The binder covers a face of an IS200/IS605 family bacterial transposase where an exposed strand edge runs beside a histidine-bearing strand, a short helix and nearby loops. It is a 68-residue minibinder.

Target sequence: MSDSVYSEINFHITWHTKSNLPLIKPEIETKLFQFLKHKIIETSEVYFHAVGGIEDHIHLAVSVPPSLLMSEWIGQLKGGSSYHINQTSNHKLLQWQRGYGIVSFGTKDLQWVINYVLN

Starting binder: VTFKEAMKIQDEIFDALSSDEIQEKYEDIVLVMILPIDENGNKYYEIKIVLTDKDGNTIIKPLKLPID

This is the structural model for those sequences.
Amino acid sequence: MSDSVYSEINFHITWHTKSNLPLIKPEIETKLFQFLKHKIIETSEVYFHAVGGIEDHIHLAVSVPPSLLMSEWIGQLKGGSSYHINQTSNHKLLQWQRGYGIVSFGTKDLQWVINYVLN
Amino acid sequence: VTFKEAMKIQDEIFDALSSDEIQEKYEDIVLVMILPIDENGNKYYEIKIVLTDKDGNTIIKPLKLPID
Repeated sequence: MSDSVYSEINFHITWHTKSNLPLIKPEIETKLFQFLKHKIIETSEVYFHAVGGIEDHIHLAVSVPPSLLMSEWIGQLKGGSSYHINQTSNHKLLQWQRGYGIVSFGTKDLQWVINYVLN
Repeated sequence: VTFKEAMKIQDEIFDALSSDEIQEKYEDIVLVMILPIDENGNKYYEIKIVLTDKDGNTIIKPLKLPID
């Protein structure tokens, strides 16, 4: 039904670790970013542009279809990523703070946002 | 402010709201930036701080940033 709709919807998304604890150590970071990238690329009509961050938060740049329920999808990314990281441990290596920040932006700013995410 | 400045301001505000003190008060905190038009036709960036308390009630605190 929505397949003939033209859209250009780009988001910058950010969320933090629980208590801003420096949980995203190098050994976790690679696995975390790989999981997020794969999960996003698997999502129909969603385009992955960049993932980045430091020890206590991440940033994403994505393009999405208008049919995507953003709060639910972000929740799935957060929940899936922490579960993935923790599944091989007897204790939680990664916990996310509730909530997120989200900004829509025009495609003219895409390269700048990608660079912002990666640096 | 420009878009780039507004986005950095939103990130700084979200970082400040990520403290344990503030996070303990609320069930959820979401920041959304939009570009509304006022009654005179002027555009501005608005950062909406959406706070959900532990009872599920939502408070929205707007911050308006003028466009140069």

Every structure and binding outcome here comes from prediction, and none has been measured.

At the start, the binder's first helix lays F3 and M7 against target V103, W112 and V113, and F14 against target T14, H16 and Y100. Binder residues 29 to 33 pair as a strand with target Y100 to I102. Each mutant is built on the reference, the best design so far, and compared with it.

## Mutant 1: M7R and E27Y

Summed up briefly, the prediction for M7R with E27Y is far worse. No reliable pose emerges. Binder M7 normally nestles among target H12, V103, W112, V113 and Y116, a largely hydrophobic site likely to resist a charge. Tyrosine also cannot reproduce binder E27's salt bridge to target R98, so either replacement could be responsible.

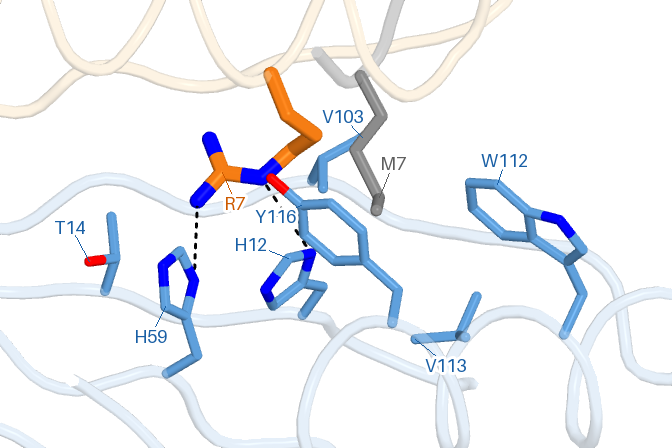
M7R near target H12, V103, W112 and Y116, with the old side chain gray, the new one orange and target residues blue. The close-ups each come from a single predicted structure, whose polar contacts are dashed; the text follows the consensus of the predictions, so the two can differ.

## Mutant 2: K8E and S18F

In the K8E, S18F mutant, predicted recognition is poorer than in the reference. Helix position 8 keeps target Y116 but leaves W112. In the binder's loop, phenylalanine touches target H16, N20 and Q97 without the hydrogen bonds made at S18. Binder D20 also loses target S19, suggesting that the ring displaces this polar stretch.

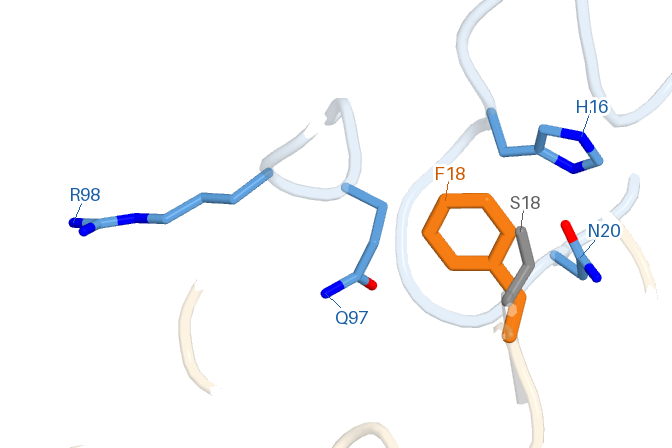
S18F beside target H16, N20 and Q97.

## Mutant 3: D15F and Q23G

D15F with Q23G is predicted to underperform the reference. Binder F15 rests on target H16 and N20, gaining a backbone bond to N20 but giving up aspartate's hydrogen bond to H16. Glycine, in the second helix, all but abandons target Q97 and may loosen that helix.

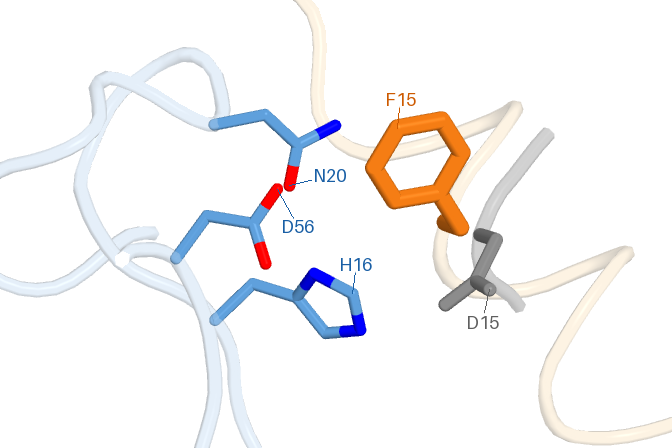
D15F near target H16, N20 and D56.

## Mutant 4: K8E and I29L

The computed verdict on K8E with I29L is far better, and this mutant becomes the reference. Binder E8 only grazes target Y116, while L29 keeps the strand's backbone bond to target Y100. Elsewhere, binder F14 reaches target G101 and Q23 engages target R98, though S18 releases target Q97. A subtle reseating may help, but the replaced residues' own contacts do not explain the gain.

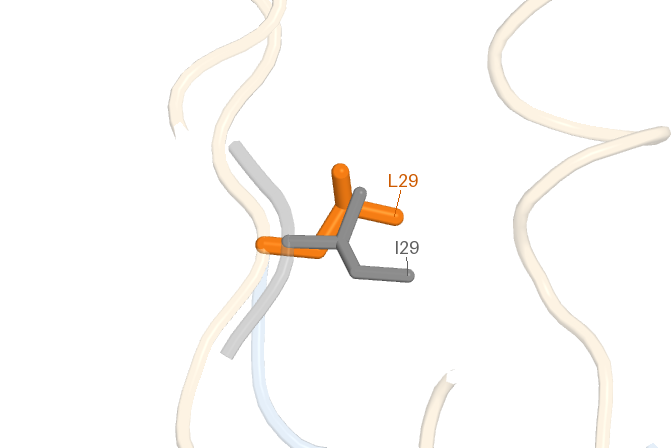
I29L, with no target residue close enough to be drawn.

## Mutant 5: D20E and Q23R

With D20E and Q23R, modelled recognition is far poorer. The longer acid loses binder D20's hydrogen bond and packing with target S19. Binder R23 still bonds to the backbone of target R98, but the backbone bonds from binder 23, 26 and 27 to that residue disappear. Bringing two arginines together may unsettle the region.

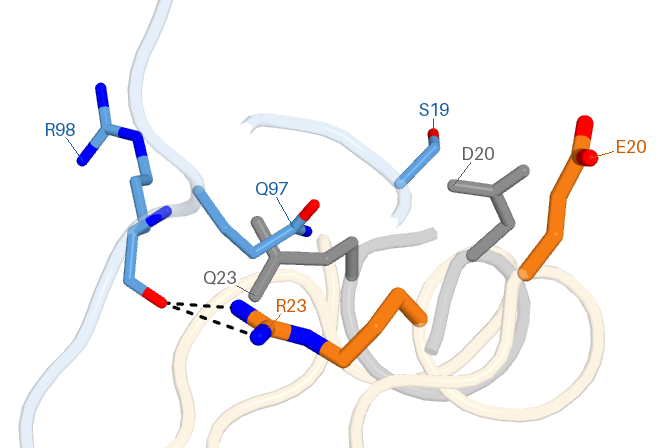
Q23R and D20E near target S19, Q97 and R98.

## Mutant 6: D15E and Y26W

D15E with Y26W falls short of the reference in the prediction. Binder W26 retains the loop's backbone bond to target R98. Glutamate at 15, however, loses the hydrogen bond to target H16 and brings its charge close to target D56, so its extra length is a plausible liability.

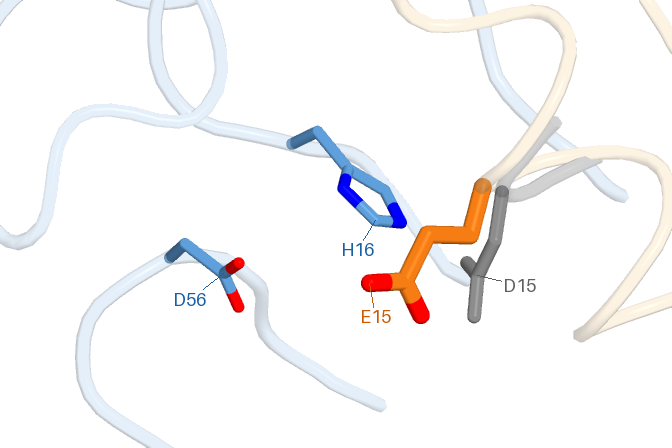
D15E with target H16 and D56.

## Mutant 7: D11Q and Y26V

In a word, D11Q with Y26V is predicted to be worse. Binder Q11 exchanges the hydrogen bond to target Y116 for contact with H59, and V26 lets go of target R98. A regained salt bridge between binder E27 and R98 apparently does not compensate.

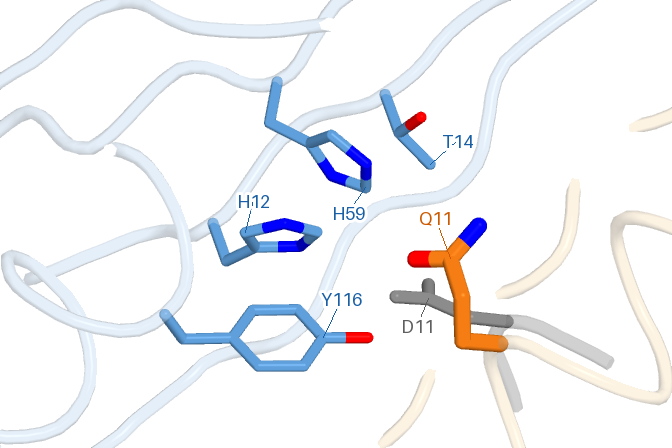
D11Q among target H12, T14, H59 and Y116.

## Mutant 8: L29Y and I34P

In the L29Y, I34P mutant, expected recognition is far poorer. Binder Y29 adds hydrogen bonds to target Q97 and the R98 backbone, while P34 loses a faint contact with target S104. In the first helix, binder M7 comes off target V103 and D15 loses its bond to H16. The large ring, or a proline just past the pairing strand, may shift the binder.

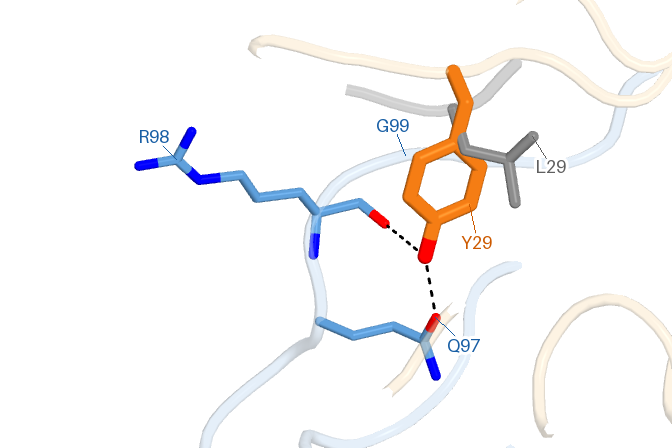
L29Y against target Q97, R98 and G99.

## Mutant 9: Q10F and V30E

Q10F with V30E is predicted to outperform the reference, and both replacements are carried forward. Binder F10 trades a hydrogen bond to the target's I102 backbone for packing across G101, I102 and V103; glycine's lack of a side chain probably leaves room for the ring. Binder E30 keeps valine's contact with target Y100 and adds a hydrogen bond to it. Either could supply the gain.

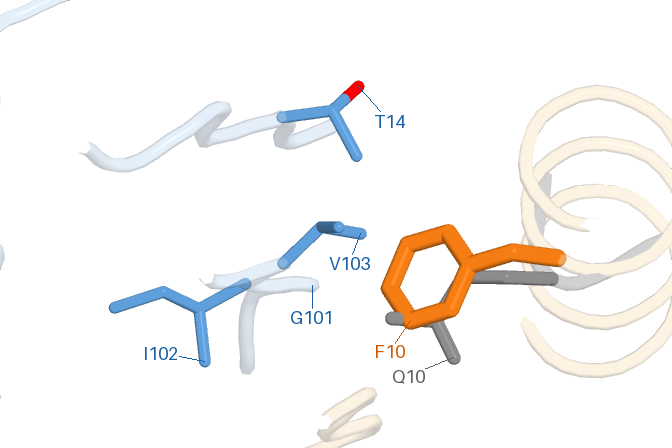
Q10F over target G101, I102 and V103.

## Mutant 10: S18F and L29I

The short answer for S18F with L29I is a far worse prediction. Restoring isoleucine leaves the backbone bond to target Y100 intact. Binder F18 gives up the backbone bond to target N20, and D20 again detaches from target S19. The reversion may add to the cost, but it is not tested alone.

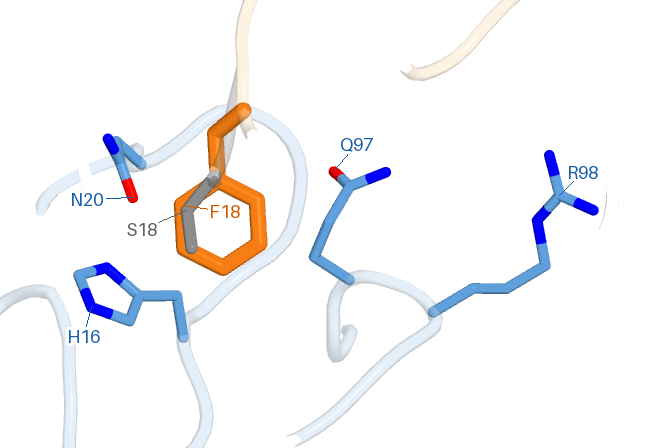
S18F near target H16, N20, Q97 and R98.

## Mutant 11: S18F and L31M

With S18F and L31M, computed recognition is far poorer. Binder M31 preserves the strand pairing with target Y100 and I102. Binder F18 sits on target H16 and Q97, and once more D20 loses target S19. The same disruption with different partner replacements suggests that position 18 has too little room for a ring.

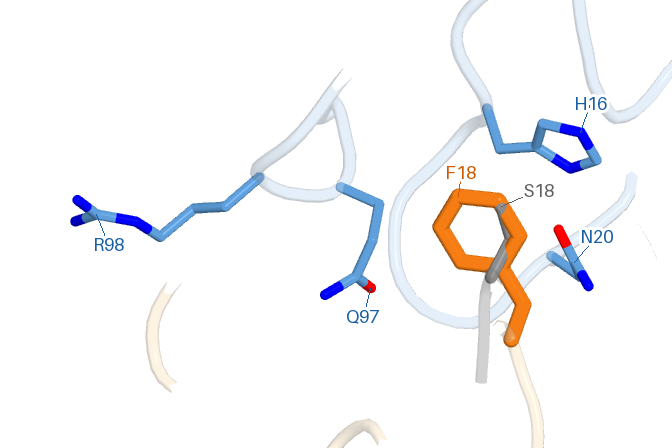
S18F alongside target H16 and Q97.

## Mutant 12: D15N and L35P

D15N with L35P comes out ahead in the prediction and becomes the reference. Binder N15 keeps aspartate's size, its packing and its hydrogen bond to target H16, while shedding a charge in the neighborhood of target D56. In the loop after the binder's strand, P35 settles onto target S104, which leucine only brushes. Both changes could contribute.

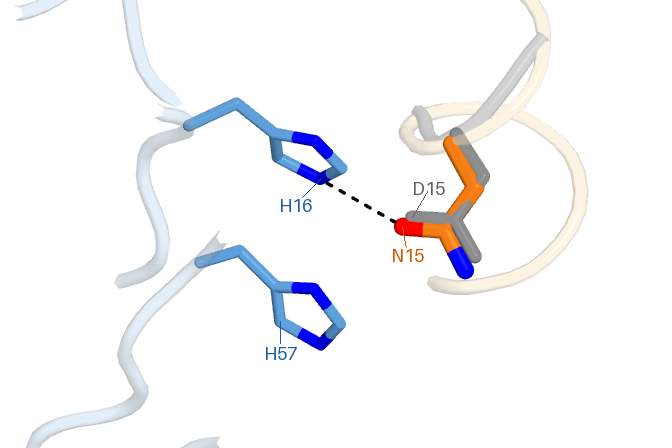
D15N near target H16 and H57.

## Mutant 13: D20E and L29Q

Put simply, D20E with L29Q is predicted to be far worse. Binder E20 again loses the hydrogen bond to target S19. Binder Q29 maintains backbone pairing with target Y100, yet Q23 loses its backbone bond to R98. Leucine may help support the binder's fold here, although the contacts do not establish this.

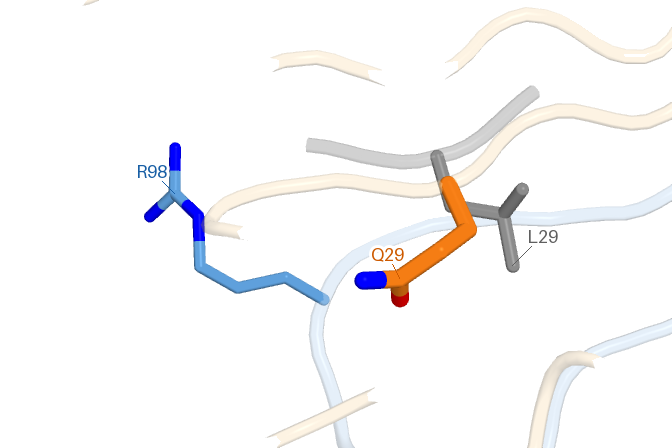
L29Q near target R98.

## Mutant 14: D20K and E27R

In the D20K, E27R mutant, predicted recognition is about equal to that of the reference, which is retained. Binder K20 touches target S19 without a hydrogen bond, and R27 lies against target R98 despite their like charges. Binder Q23 switches from R98 to the backbone of target T17 and S19, perhaps offsetting these losses.

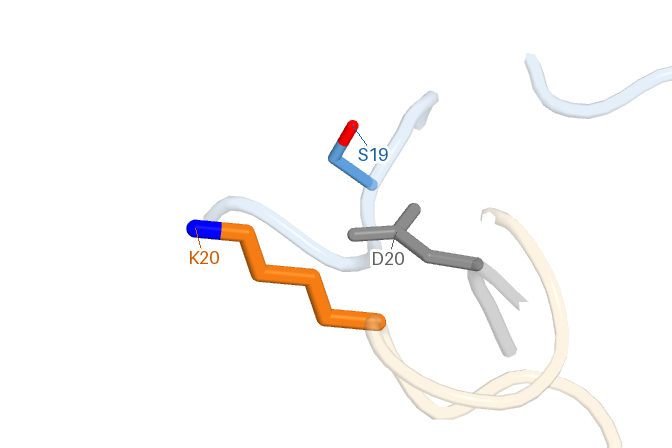
D20K beside target S19.

## Mutant 15: F10Y and D11S

F10Y with D11S trails the reference in the modelling. Binder Y10 keeps the ring's packing and adds hydrogen bonds to the backbone of target G101 and I102. Binder S11 still bonds to target Y116 but no longer packs against it, and N15 loses packing on target H16. The added bonds may not repay the lost packing or the cost of burying a hydroxyl.

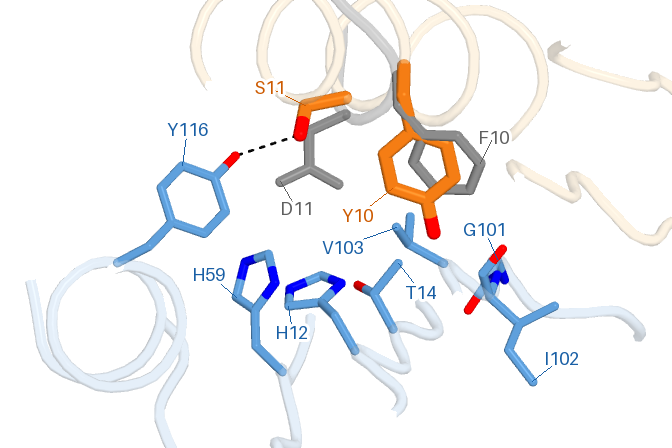
F10Y and D11S near target G101, I102, V103 and Y116.

## Mutant 16: F3H and L29F

The computed result for F3H with L29F is far worse. Binder F3 spans target V103, F105, D109, W112 and V113, whereas the smaller, more polar histidine holds only W112. Binder K4 and M7 lose W112 as well. F29 adds packing on target R98 to Y100, but the helix appears to lose its anchor.

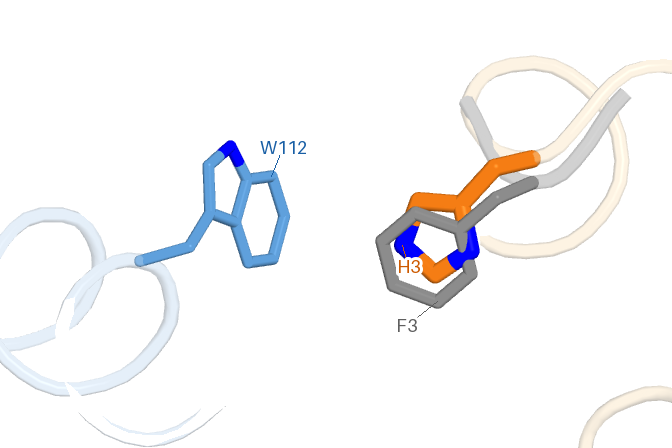
F3H by target W112, with the old binder laid onto the new pose.

## Mutant 17: F3L and L31F

With F3L and L31F, modelled recognition is far poorer. Binder L3 reaches only target D109 and W112, and packing thins along the helix at M7, D11 and F14. Binder F31 keeps the strand's backbone bonds. Hydrophobic character alone seems insufficient at position 3, though extra bulk at 31 could also disturb the fit.

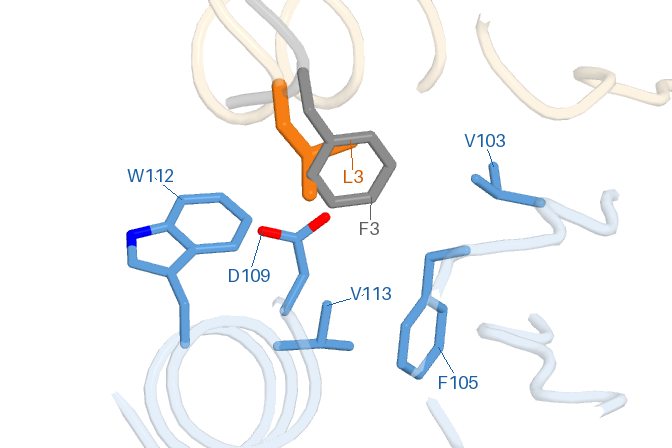
F3L among target V103, F105, D109, W112 and V113.

## Mutant 18: Q23E and M33N

Q23E with M33N is predicted to fall far below the reference, with no dependable pose. Glutamate cannot donate binder Q23's side-chain hydrogen bond to the target's R98 backbone. Asparagine replaces a methionine that packs on target V103 and pairs with I102 and S104. Without a pose, these explanations remain tentative.

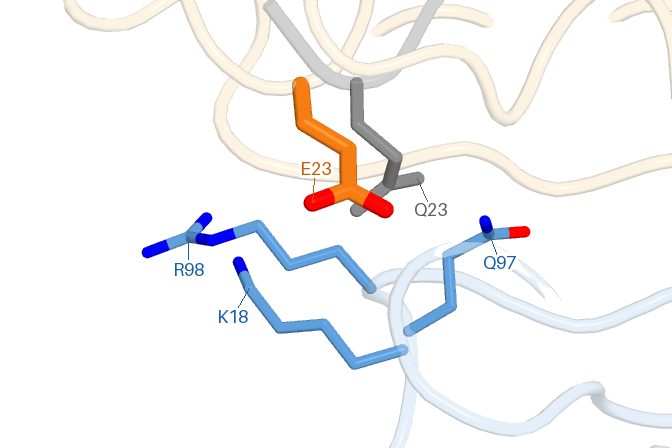
Q23E near target K18, Q97 and R98.

## What this target favors

The best design overall is mutant 12, carrying K8E, Q10F, D15N, I29L, V30E and L35P. It is predicted to bind far better than the start, with a confidently modelled interface.

Final binder: VTFKEAMEIFDEIFNALSSDEIQEKYEDLELVMIPPIDENGNKYYEIKIVLTDKDGNTIIKPLKLPID

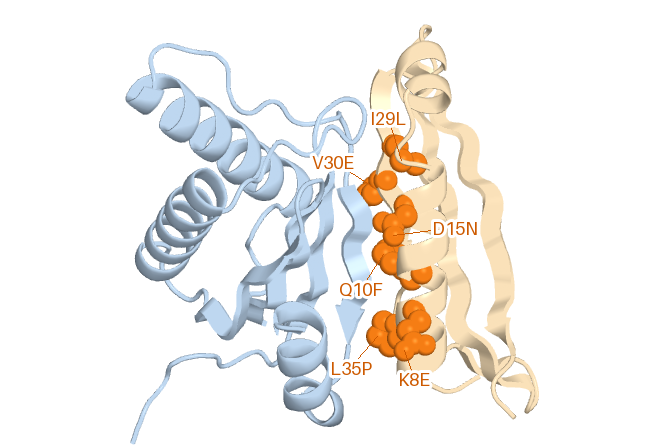
The final complex, with the target pale blue, the binder pale orange and side chains that differ from the start as orange spheres.

The predictions favor a helix with a hydrophobic face: F3 and M7 on the target patch around V103 and W112, F10 over target G101 to V103, and F14 by target H16 and Y100. Short polar side chains suit binder positions 11 and 15, with aspartate bonding to target Y116 and asparagine to H16. A small serine at 18 appears to preserve the fit against the target's loop.

They also favor backbone pairing with target Y100 to S104, with leucine at binder 29 and 31, glutamate at 30, methionine at 33 and proline at 35. Glutamine suits position 23, beside target Q97 and R98.

Because the replacements come in pairs, individual preferences are inferences. The predictions argue against a smaller residue at binder 3, a charge at 7, glutamate at 15 or 20, and rings at 18 or 29, even when those rings add contacts.